# Designing a nanobody against an actinomycete protein kinase

Target, a protein kinase from Actinomycetes (possibly one domain of it): MNSWVHPISPAVQWQAEDPEWIALGFEIVRGRHADLTAGSDDLPTVVEVLNRIGGLPLPEVAVDWHETRWDRYTDRPELLRGDALLYTDIHWSNIIIGERTWAVDWAWPTRGAAVIDPALLVIQLIAAGHSPEQAEEWASGCPAWKDADSEVIDAFAAANAFMYRTLADRRPDEPWLSAMATATRTWAHHRAVPGDEAR

Starting nanobody, numbered sequentially along the chain: EVQLVESGGGLVQPGGSLRLSCTASGMISSMNVMGWYRQAPGNQRELAATILSETVINYADSVKGRFTISRDKNTVYLQMNSLKPEDTAVYYCHLSEFFPGGWTLHYWGQGTQVTVSS

Predicted complex (target, then binder):
Amino acid sequence: MNSWVHPISPAVQWQAEDPEWIALGFEIVRGRHADLTAGSDDLPTVVEVLNRIGGLPLPEVAVDWHETRWDRYTDRPELLRGDALLYTDIHWSNIIIGERTWAVDWAWPTRGAAVIDPALLVIQLIAAGHSPEQAEEWASGCPAWKDADSEVIDAFAAANAFMYRTLADRRPDEPWLSAMATATRTWAHHRAVPGDEAR
Amino acid sequence: EVQLVESGGGLVQPGGSLRLSCTASGMISSMNVMGWYRQAPGNQRELAATILSETVINYADSVKGRFTISRDKNTVYLQMNSLKPEDTAVYYCHLSEFFPGGWTLHYWGQGTQVTVSS
């Protein structure tokens, strides 16, 4: 995967091979984690990173890596299908700001609807204190967001609100899950879609 | 290595107010949930309030409308108004960090006593 995402990831330092996989050593990344809070000067750079990821071709190895993590939380899982290579792990700790900007820790890339990565950024920005309007304005810097049908965005917002409410109910001792349930419900409300419609 | 220092507890009459504060120090990720839990004698520790950001706040039903949580970077505050004898407890500051892969780390303060008594 690193060779596929080389323009955005640390340069390969060394490699080893066997018949079924290749091991790659990476350059030590020096920098700081992106600041996602309102008013941060890092936000244009974060949007640019997502746009570079969205411009990557789907590698042949990823043809069957369908994104299904939200399928059980929506009655329209077909809306989440697509041909985009998705990073999906949009998190402050995974974007390093320095002389170059890196998206690190590509643990679970998938194939799906292009809007999913910028939509995950919207959720992270709301969690970081942005209003839903401000968060979506940042996402509008992504062609994948601008080109998406609102029906897909609405379904994804509802799916995330349902998912995090379900997780928070099962693990009430994890305040992070309650925090994400609040953030995704706020987004669902902004989209005028159900925030916890499993009932 | 994260350390939490609480202050602001004390004795107050019913209907009175107190303001708790807690400052976190050490190596802390920029995205963390801070909050307050309380434990009355003979009871389990229970959530009072948590805050990730000013738009992401949660309250226990028993304190809604009376308590207000707020945050300035690594310092969290709990404004407690209209205090009742039932609010008597040790109040613990809490910080949790969330990491990719579902990992969390939890940190607790030493606690500060709040007593609401006539």
């Amino acid at each position: 995967m690193n060779s596929w995402v080389h323009p955005i990831s640390p340069a390969v330092q060394w490699q080893a091979e066997d018949p079924e996989w290749i091991a790659l050593g990476f350059e030590i990344v020096r920098g700081r984690h992106a600041d996602l809070t309102a008013g941060s000067d890092d936000l244009p750079t974060v949007v640019e990173v997502l746009n570079r990821i969205g411009g990557l071709p789907l590698p042949e190895v990823a043809v069957d890596w369908h994104e299904t993590r939200w399928d059980r939380y929506t009655d329209r899982p077909e809306l989440l299908r697509g041909d985009a290579l998705l990073y999906t792990d949009i998190h402050w700790s995974n974007i390093i700001i320095g002389e170059r900007t890196w998206a690190v820790d590509w643990a679970w890339p998938t194939r799906g609807a292009a809007v999913i990565d910028p939509a995950l950024l919207v959720i992270q920005l709301i969690a970081a204190g942005h209003s839903p309007e401000q968060a979506e304005e940042w996402a509008s810097g992504c062609p994948a967001w601008k080109d998406a049908d609102s029906e897909v965005i609405d379904a994804f917002a509802a799916a995330n609100a349902f998912m995090y409410r379900t997780l928070a109910d099962r693990r009430p001792d994890e305040p992070w899950l309650s925090a994400m349930a609040t953030a995704t419900r706020t987004w669902a409300h902004h989209r005028a879609v159900p925030g916890d419609e499993a009932r | 290595e994260v350390q939490l220092v609480e202050s602001g507890g004390g004795l107050v009459q019913p209907g009175g107010s107190l303001r708790l504060s807690c400052t976190a120090s050490g190596m802390i990720s920029s995205m963390n949930v801070m909050g307050w839990y309380r434990q009355a004698p003979g009871n389990q520790r229970e959530l009072a309030a948590t805050i990730l950001s000013e738009t992401v706040i949660n309250y226990a039903d028993s304190v809604k409308g009376r308590f207000t949580i707020s945050r300035d970077k690594n310092t969290v505050y709990l404004q407690m108004n209209s205090l009742k004898p039932e609010d008597t407890a040790v109040y613990y500051c809490h910080l949790s960090e969330f990491f990719p892969g579902g990992w969390t780390l939890h940190y607790w303060g030493q606690g500060t006593q709040v007593t609401v008594s006539s």

All structures here are model-generated, and their binding effects are predicted rather than measured.

## Variant 1

Problem: The baseline, meaning the best design so far, is the starting nanobody. Its CDR3 residue P100 only grazes target D89, H91, S93 and N94. What is the expected binding outcome of P100R?

Solution: Probably improved binding. R100 forms salt bridges with target D89 and D105 and packs against D105. A long, positive side chain likely suits this acidic patch. P100R joins the baseline.

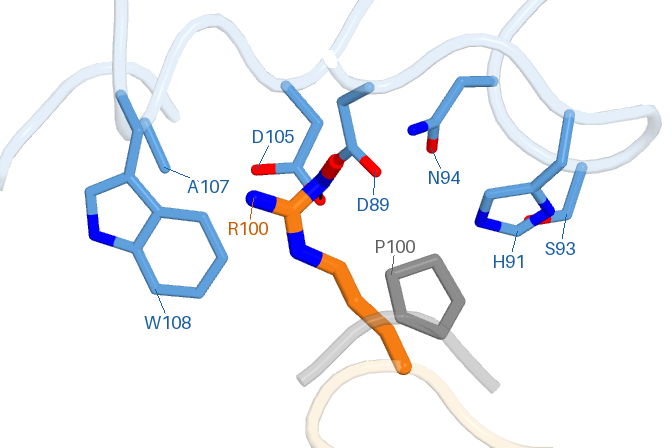
P100R near target D89 and D105, with the old side chain gray, the new one orange and target residues blue. Only one of the repeated predictions is pictured each time, with dashes for its possible hydrogen bonds; some don't hold up in repeat predictions, and the text doesn't count them.

## Variant 2

Problem: Binder T50 in CDR2 brushes target P175, while R100 pairs with target D89 and D105. Is T50G/R100A predicted to weaken or strengthen binding?

Solution: It greatly weakens predicted binding, and no reliable pose emerges. Alanine cannot form salt bridges and glycine may loosen CDR2, but their effects cannot be separated. The baseline stands.

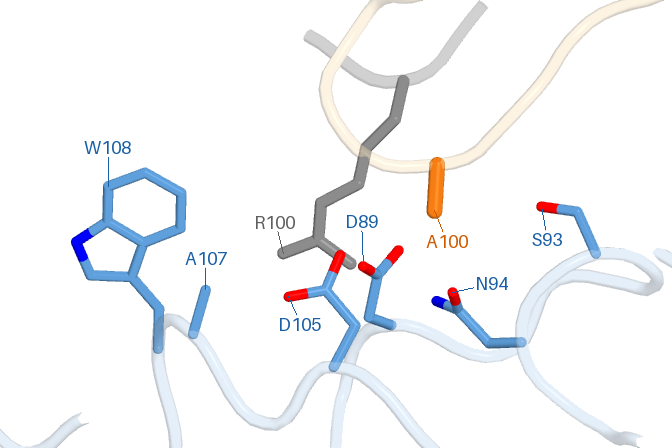
R100A near target D89, N94 and D105.

## Variant 3

Problem: Binder S30 in CDR1 has no steady target contact. Does the S30D variant show enhanced predicted affinity over the baseline?

Solution: No, it is sharply diminished, with no dependable binding mode. Lost contacts cannot explain this. The loop may prefer a small serine here, and nearby target D35 could also repel aspartate. S30 stays.

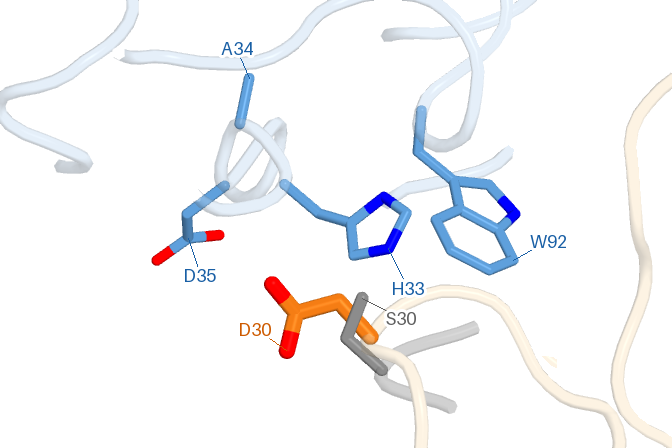
S30D near target H33, A34, D35 and W92.

## Variant 4

Problem: Binder H106 in CDR3 hydrogen-bonds to target E174. What is the expected binding outcome of H106Y?

Solution: Probably diminished binding. Y106 keeps the bond and packs on target P175. Binder Y37 gains a hydrogen bond to the target D173 backbone, and binder N58 and F99 meet target S178 and W92, respectively. However, binder T104 loses its contacts with target E174 and W176, suggesting that the longer side chain shifts CDR3. H106 stays.

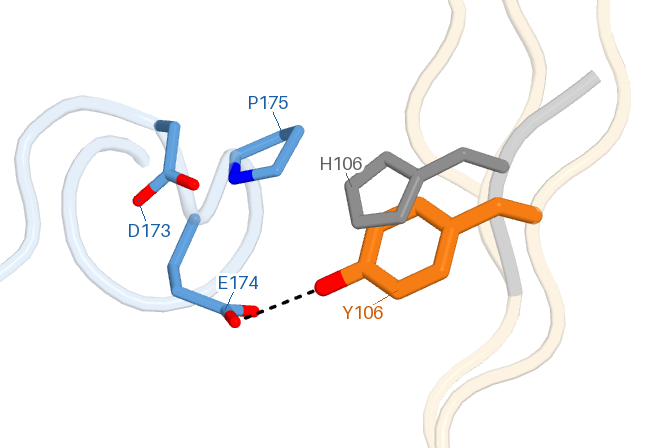
H106Y near target D173, E174 and P175.

## Variant 5

Problem: In CDR3, R100 pairs with target D89 and D105, while G102 makes no consistent contact. Is R100Y/G102F predicted to weaken or strengthen binding?

Solution: It weakens predicted binding severely, leaving the pose uncertain. Tyrosine lacks arginine's charge, and phenylalanine may restrict a turn that needs glycine. Either could be responsible, and neither is kept.

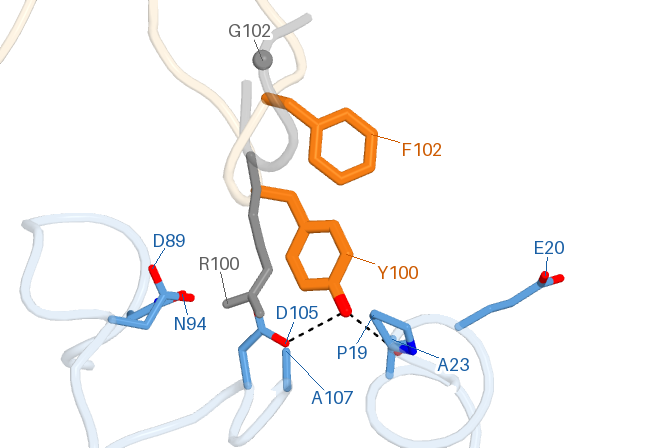
R100Y/G102F with target P19, E20, D89 and D105.

## Variant 6

Problem: Binder T55 in CDR2 hydrogen-bonds to the backbone of target I126 and packs on G129. Does T55Q enhance predicted affinity over the baseline?

Solution: No, it is comparable. Q55 gives up the hydrogen bond but rests against target G129 and H130, so that bond appears dispensable. The baseline keeps T55.

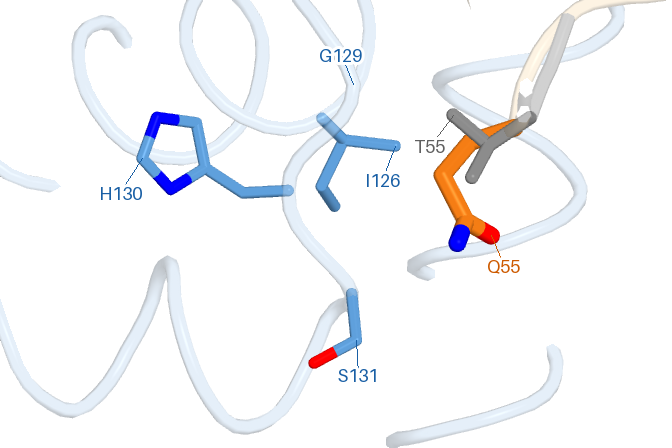
T55Q near target I126, G129 and H130.

## Variant 7

Problem: Binder S30 has no stable partner, while T104 in CDR3 hydrogen-bonds to target E174 and packs on W176. What is the expected binding outcome of S30Y/T104Q?

Solution: Probably diminished binding. Y30 packs on target D35, and Q104 bonds to E174 but no longer packs on W176. Binder N58, F99 and R100 gain packing on target S178, W92 and N94, respectively, while binder H106 loses its bond to E174. Either larger side chain may displace its loop. Both changes are dropped.

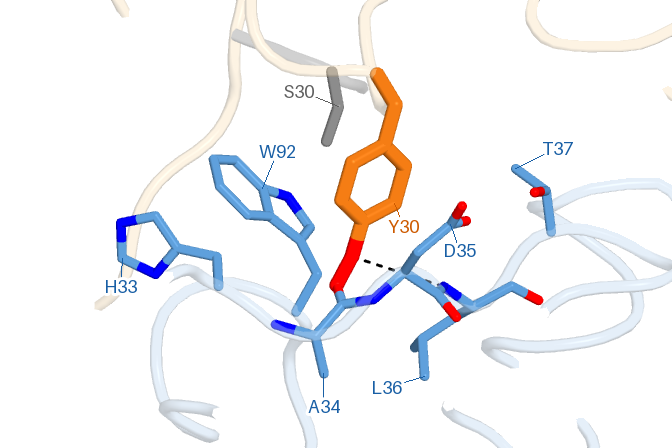
S30Y near target A34, D35 and W92.

## Variant 8

Problem: Binder S30 lacks a steady contact, whereas L52 in CDR2 packs on target A127 and A179. Is S30H/L52A predicted to weaken or strengthen binding?

Solution: It weakens predicted binding greatly, and the complex cannot be placed with confidence. Alanine may leave a hydrophobic gap, but every replacement of S30 has also accompanied a decline, so the cause is unresolved. The baseline stands.

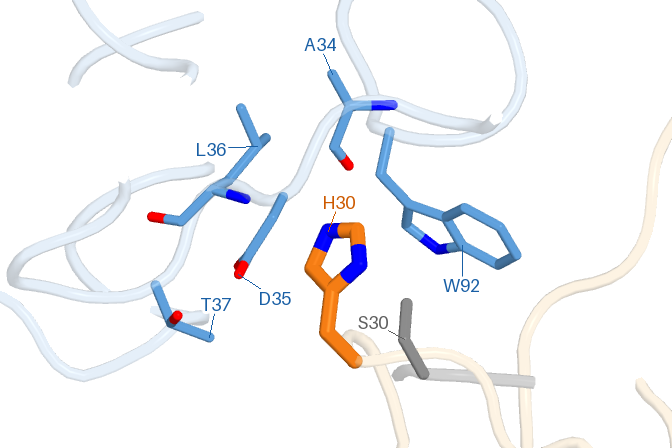
S30H near target A34, D35 and W92.

## Variant 9

Problem: Binder S53 in CDR2 hydrogen-bonds to the backbone of target A127 and packs on A128. Does S53P enhance predicted affinity over the baseline?

Solution: No, it falls steeply, without a trustworthy pose. Proline has neither a hydroxyl nor a backbone NH to donate a hydrogen bond, and its ring may distort the loop. S53 stays.

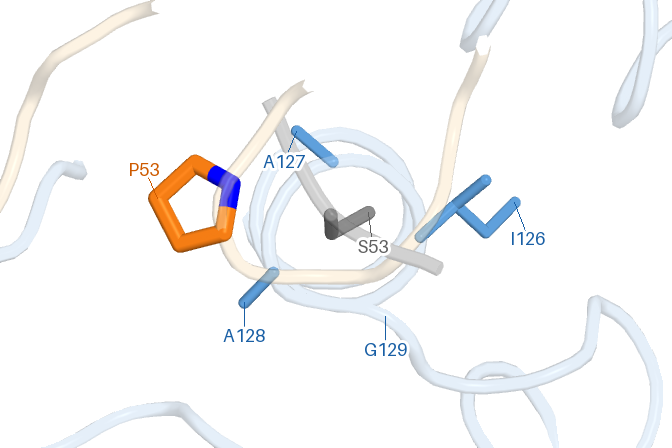
S53P laid onto the earlier design's pose, near target I126, A127, A128 and G129.

## Variant 10

Problem: Binder V33 in CDR1 packs on target W176. What is the expected binding outcome of V33I?

Solution: Probably improved binding. I33 packs on both P175 and W176 of the target. Binder S96 gains a hydrogen bond to W176 and binder N58 packs on target S178, although binder H106 loses its bond to E174. The extra carbon likely fills this hydrophobic spot more snugly. V33I is carried forward.

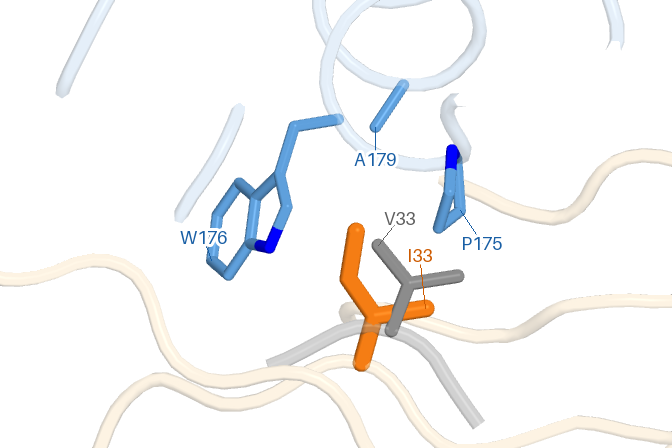
V33I near target P175, W176 and A179.

## Variant 11

Problem: Binder S96 in CDR3 now hydrogen-bonds to target W176. Is S96D predicted to weaken or strengthen binding?

Solution: It strongly weakens predicted binding, and no convincing pose remains. Aspartate can accept a hydrogen bond, but burying its charge beside a tryptophan is probably costly. S96 stays.

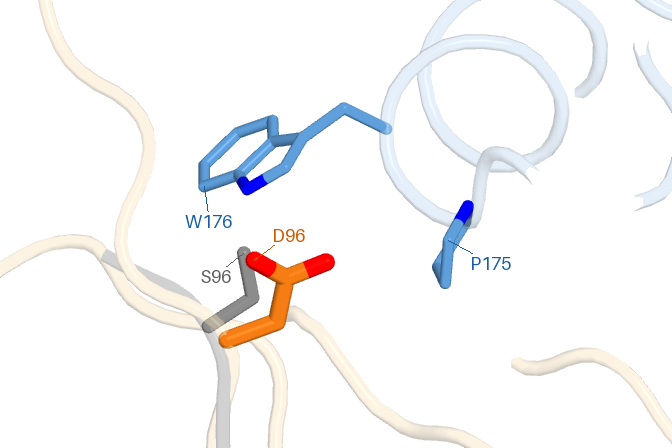
S96D near target P175 and W176.

## Variant 12

Problem: In this baseline's CDR2, T55 only skims target I126, G129, H130 and T182, and I57 brushes T182. Does T55V/I57K enhance predicted affinity?

Solution: Yes, it is enhanced. V55 packs on target G129, while K57 still just grazes T182. Valine may sit better against the target loop, or lysine may suit a largely exposed position, but neither is tested alone. Both join the baseline.

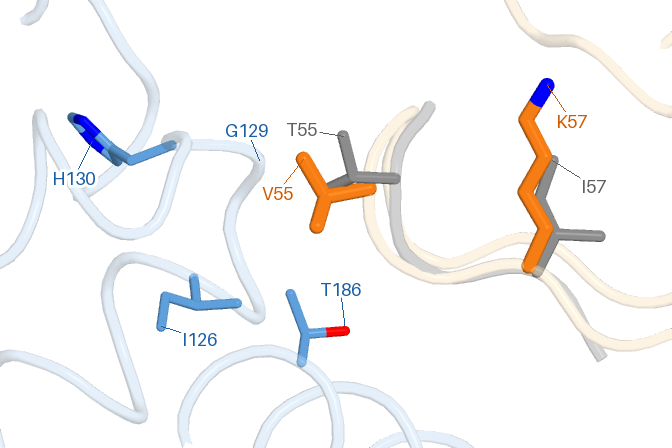
T55V/I57K with target I126, G129, H130 and T186.

## Variant 13

Problem: Binder H106 now makes only glancing contact with target E174 and P175. What is the expected binding outcome of H106K?

Solution: Probably diminished binding, even though K106 forms a salt bridge with target E174. The contacts do not explain the decline. Together with H106Y, it suggests that compact histidine fits better than longer side chains. H106 stays.

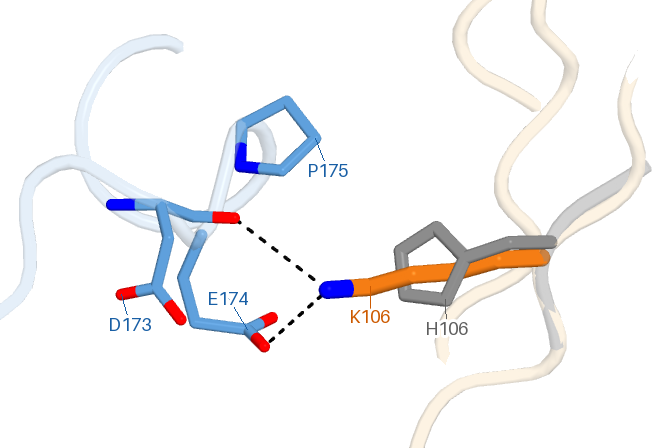
H106K near target D173, E174 and P175.

## Variant 14

Problem: Binder N32 in CDR1 grazes target W176, and F98 in CDR3 packs on target H91 and W176. Is N32Y/F98Y predicted to weaken or strengthen binding?

Solution: It strengthens predicted binding. Both tyrosines keep their predecessors' contacts, which leaves the gain unexplained. They may steady the loops, though neither can be credited individually. Both are carried forward.

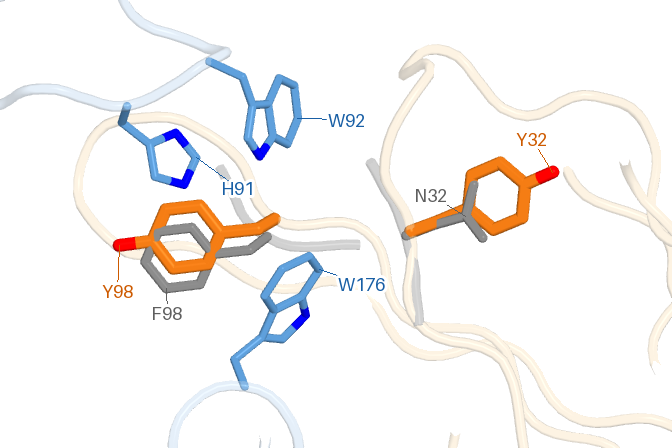
N32Y/F98Y near target H91, W92 and W176.

## Variant 15

Problem: Binder T104 now lightly touches target E174 and W176. Does T104S enhance predicted affinity over the baseline?

Solution: No, it is comparable. S104 hydrogen-bonds to target E174, but a bond at the rim probably gains little because water competes for both partners. The baseline keeps T104.

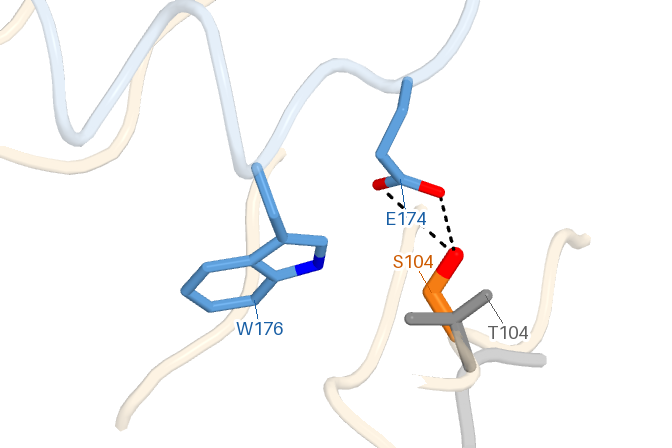
T104S near target E174 and W176.

## Variant 16

Problem: Binder Y98 packs on target H91 and W176. What is the expected binding outcome of Y98R?

Solution: Probably unchanged binding. R98 loses the packing on H91 but still lies against W176. Arginine's flat, charged end can stack on tryptophan, which may let it stand in for a ring. Y98 stays.

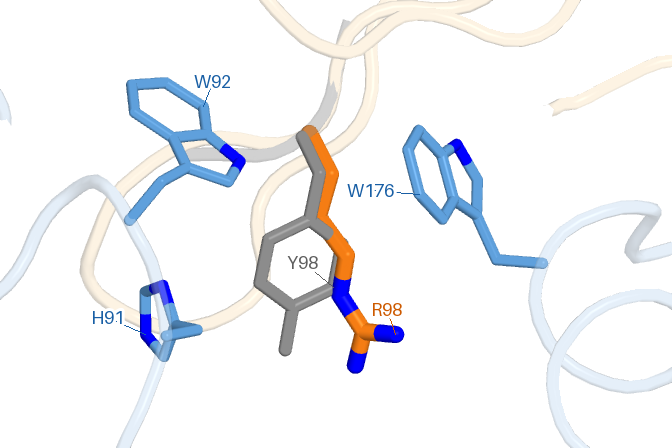
Y98R near target H91, W92 and W176.

## Variant 17

Problem: Binder N58 in CDR2 packs on target S178 and hydrogen-bonds to T182. Is N58L predicted to weaken or strengthen binding?

Solution: It weakens predicted binding drastically, with no credible pose. Leucine is similar in size but cannot hydrogen-bond through its side chain, so it likely leaves the target's hydroxyl without a partner. N58 stays.

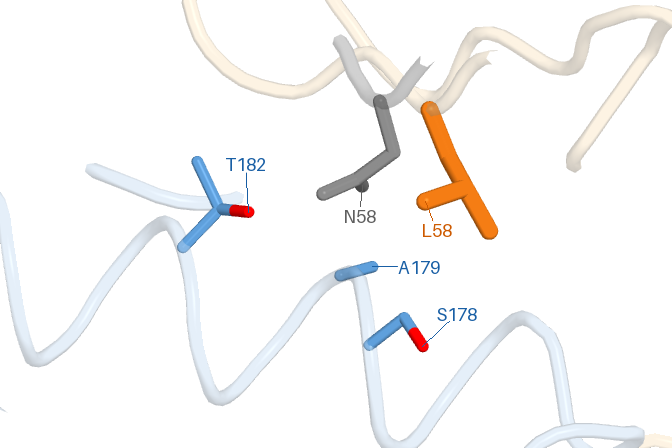
N58L near target S178, A179 and T182.

## The resulting design

The best design is variant 14, which carries N32Y/V33I/T55V/I57K/F98Y/P100R. It is predicted to bind far better than the starting nanobody, and its modelled interface is confident.

Final sequence: EVQLVESGGGLVQPGGSLRLSCTASGMISSMYIMGWYRQAPGNQRELAATILSEVVKNYADSVKGRFTISRDKNTVYLQMNSLKPEDTAVYYCHLSEYFRGGWTLHYWGQGTQVTVSS

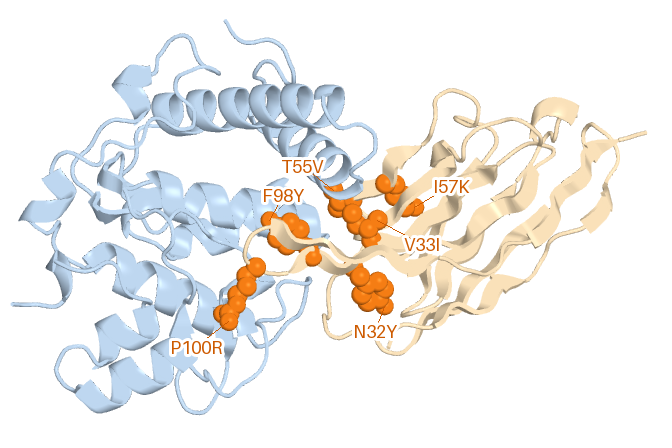
The whole final complex, with the target pale blue, the binder pale orange and side chains that differ from the start as orange spheres.

## What this target wants from a binder

The predictions favor hydrophobic packing around target P175 and W176, supplied by binder I33, L52 and Y98, with a small, neutral hydrogen-bond partner at binder position 96. Position 98 also accepts arginine. Nearby, binder S29 and M31 cover target W92.

Along target A127 to G129, they favor serine at binder position 53 for backbone hydrogen bonds, with valine at 55 and 56 for packing. Binder N58 supplies a polar partner for target T182. The acidic patch favors arginine at binder position 100, whose salt bridge to target D105 persists in the final model. Binder Y32 and K57 belong to favorable pairs of changes, but their separate value is unknown.

The predictions argue against aspartate at binder positions 30 and 96, proline at 53, leucine at 58, and tyrosine or lysine at 106. Replacing R100 or shrinking L52 also looks risky, though these are tested only alongside other changes. New polar contacts with target E174 bring no predicted gain, so an added bond is not enough reason to keep a change.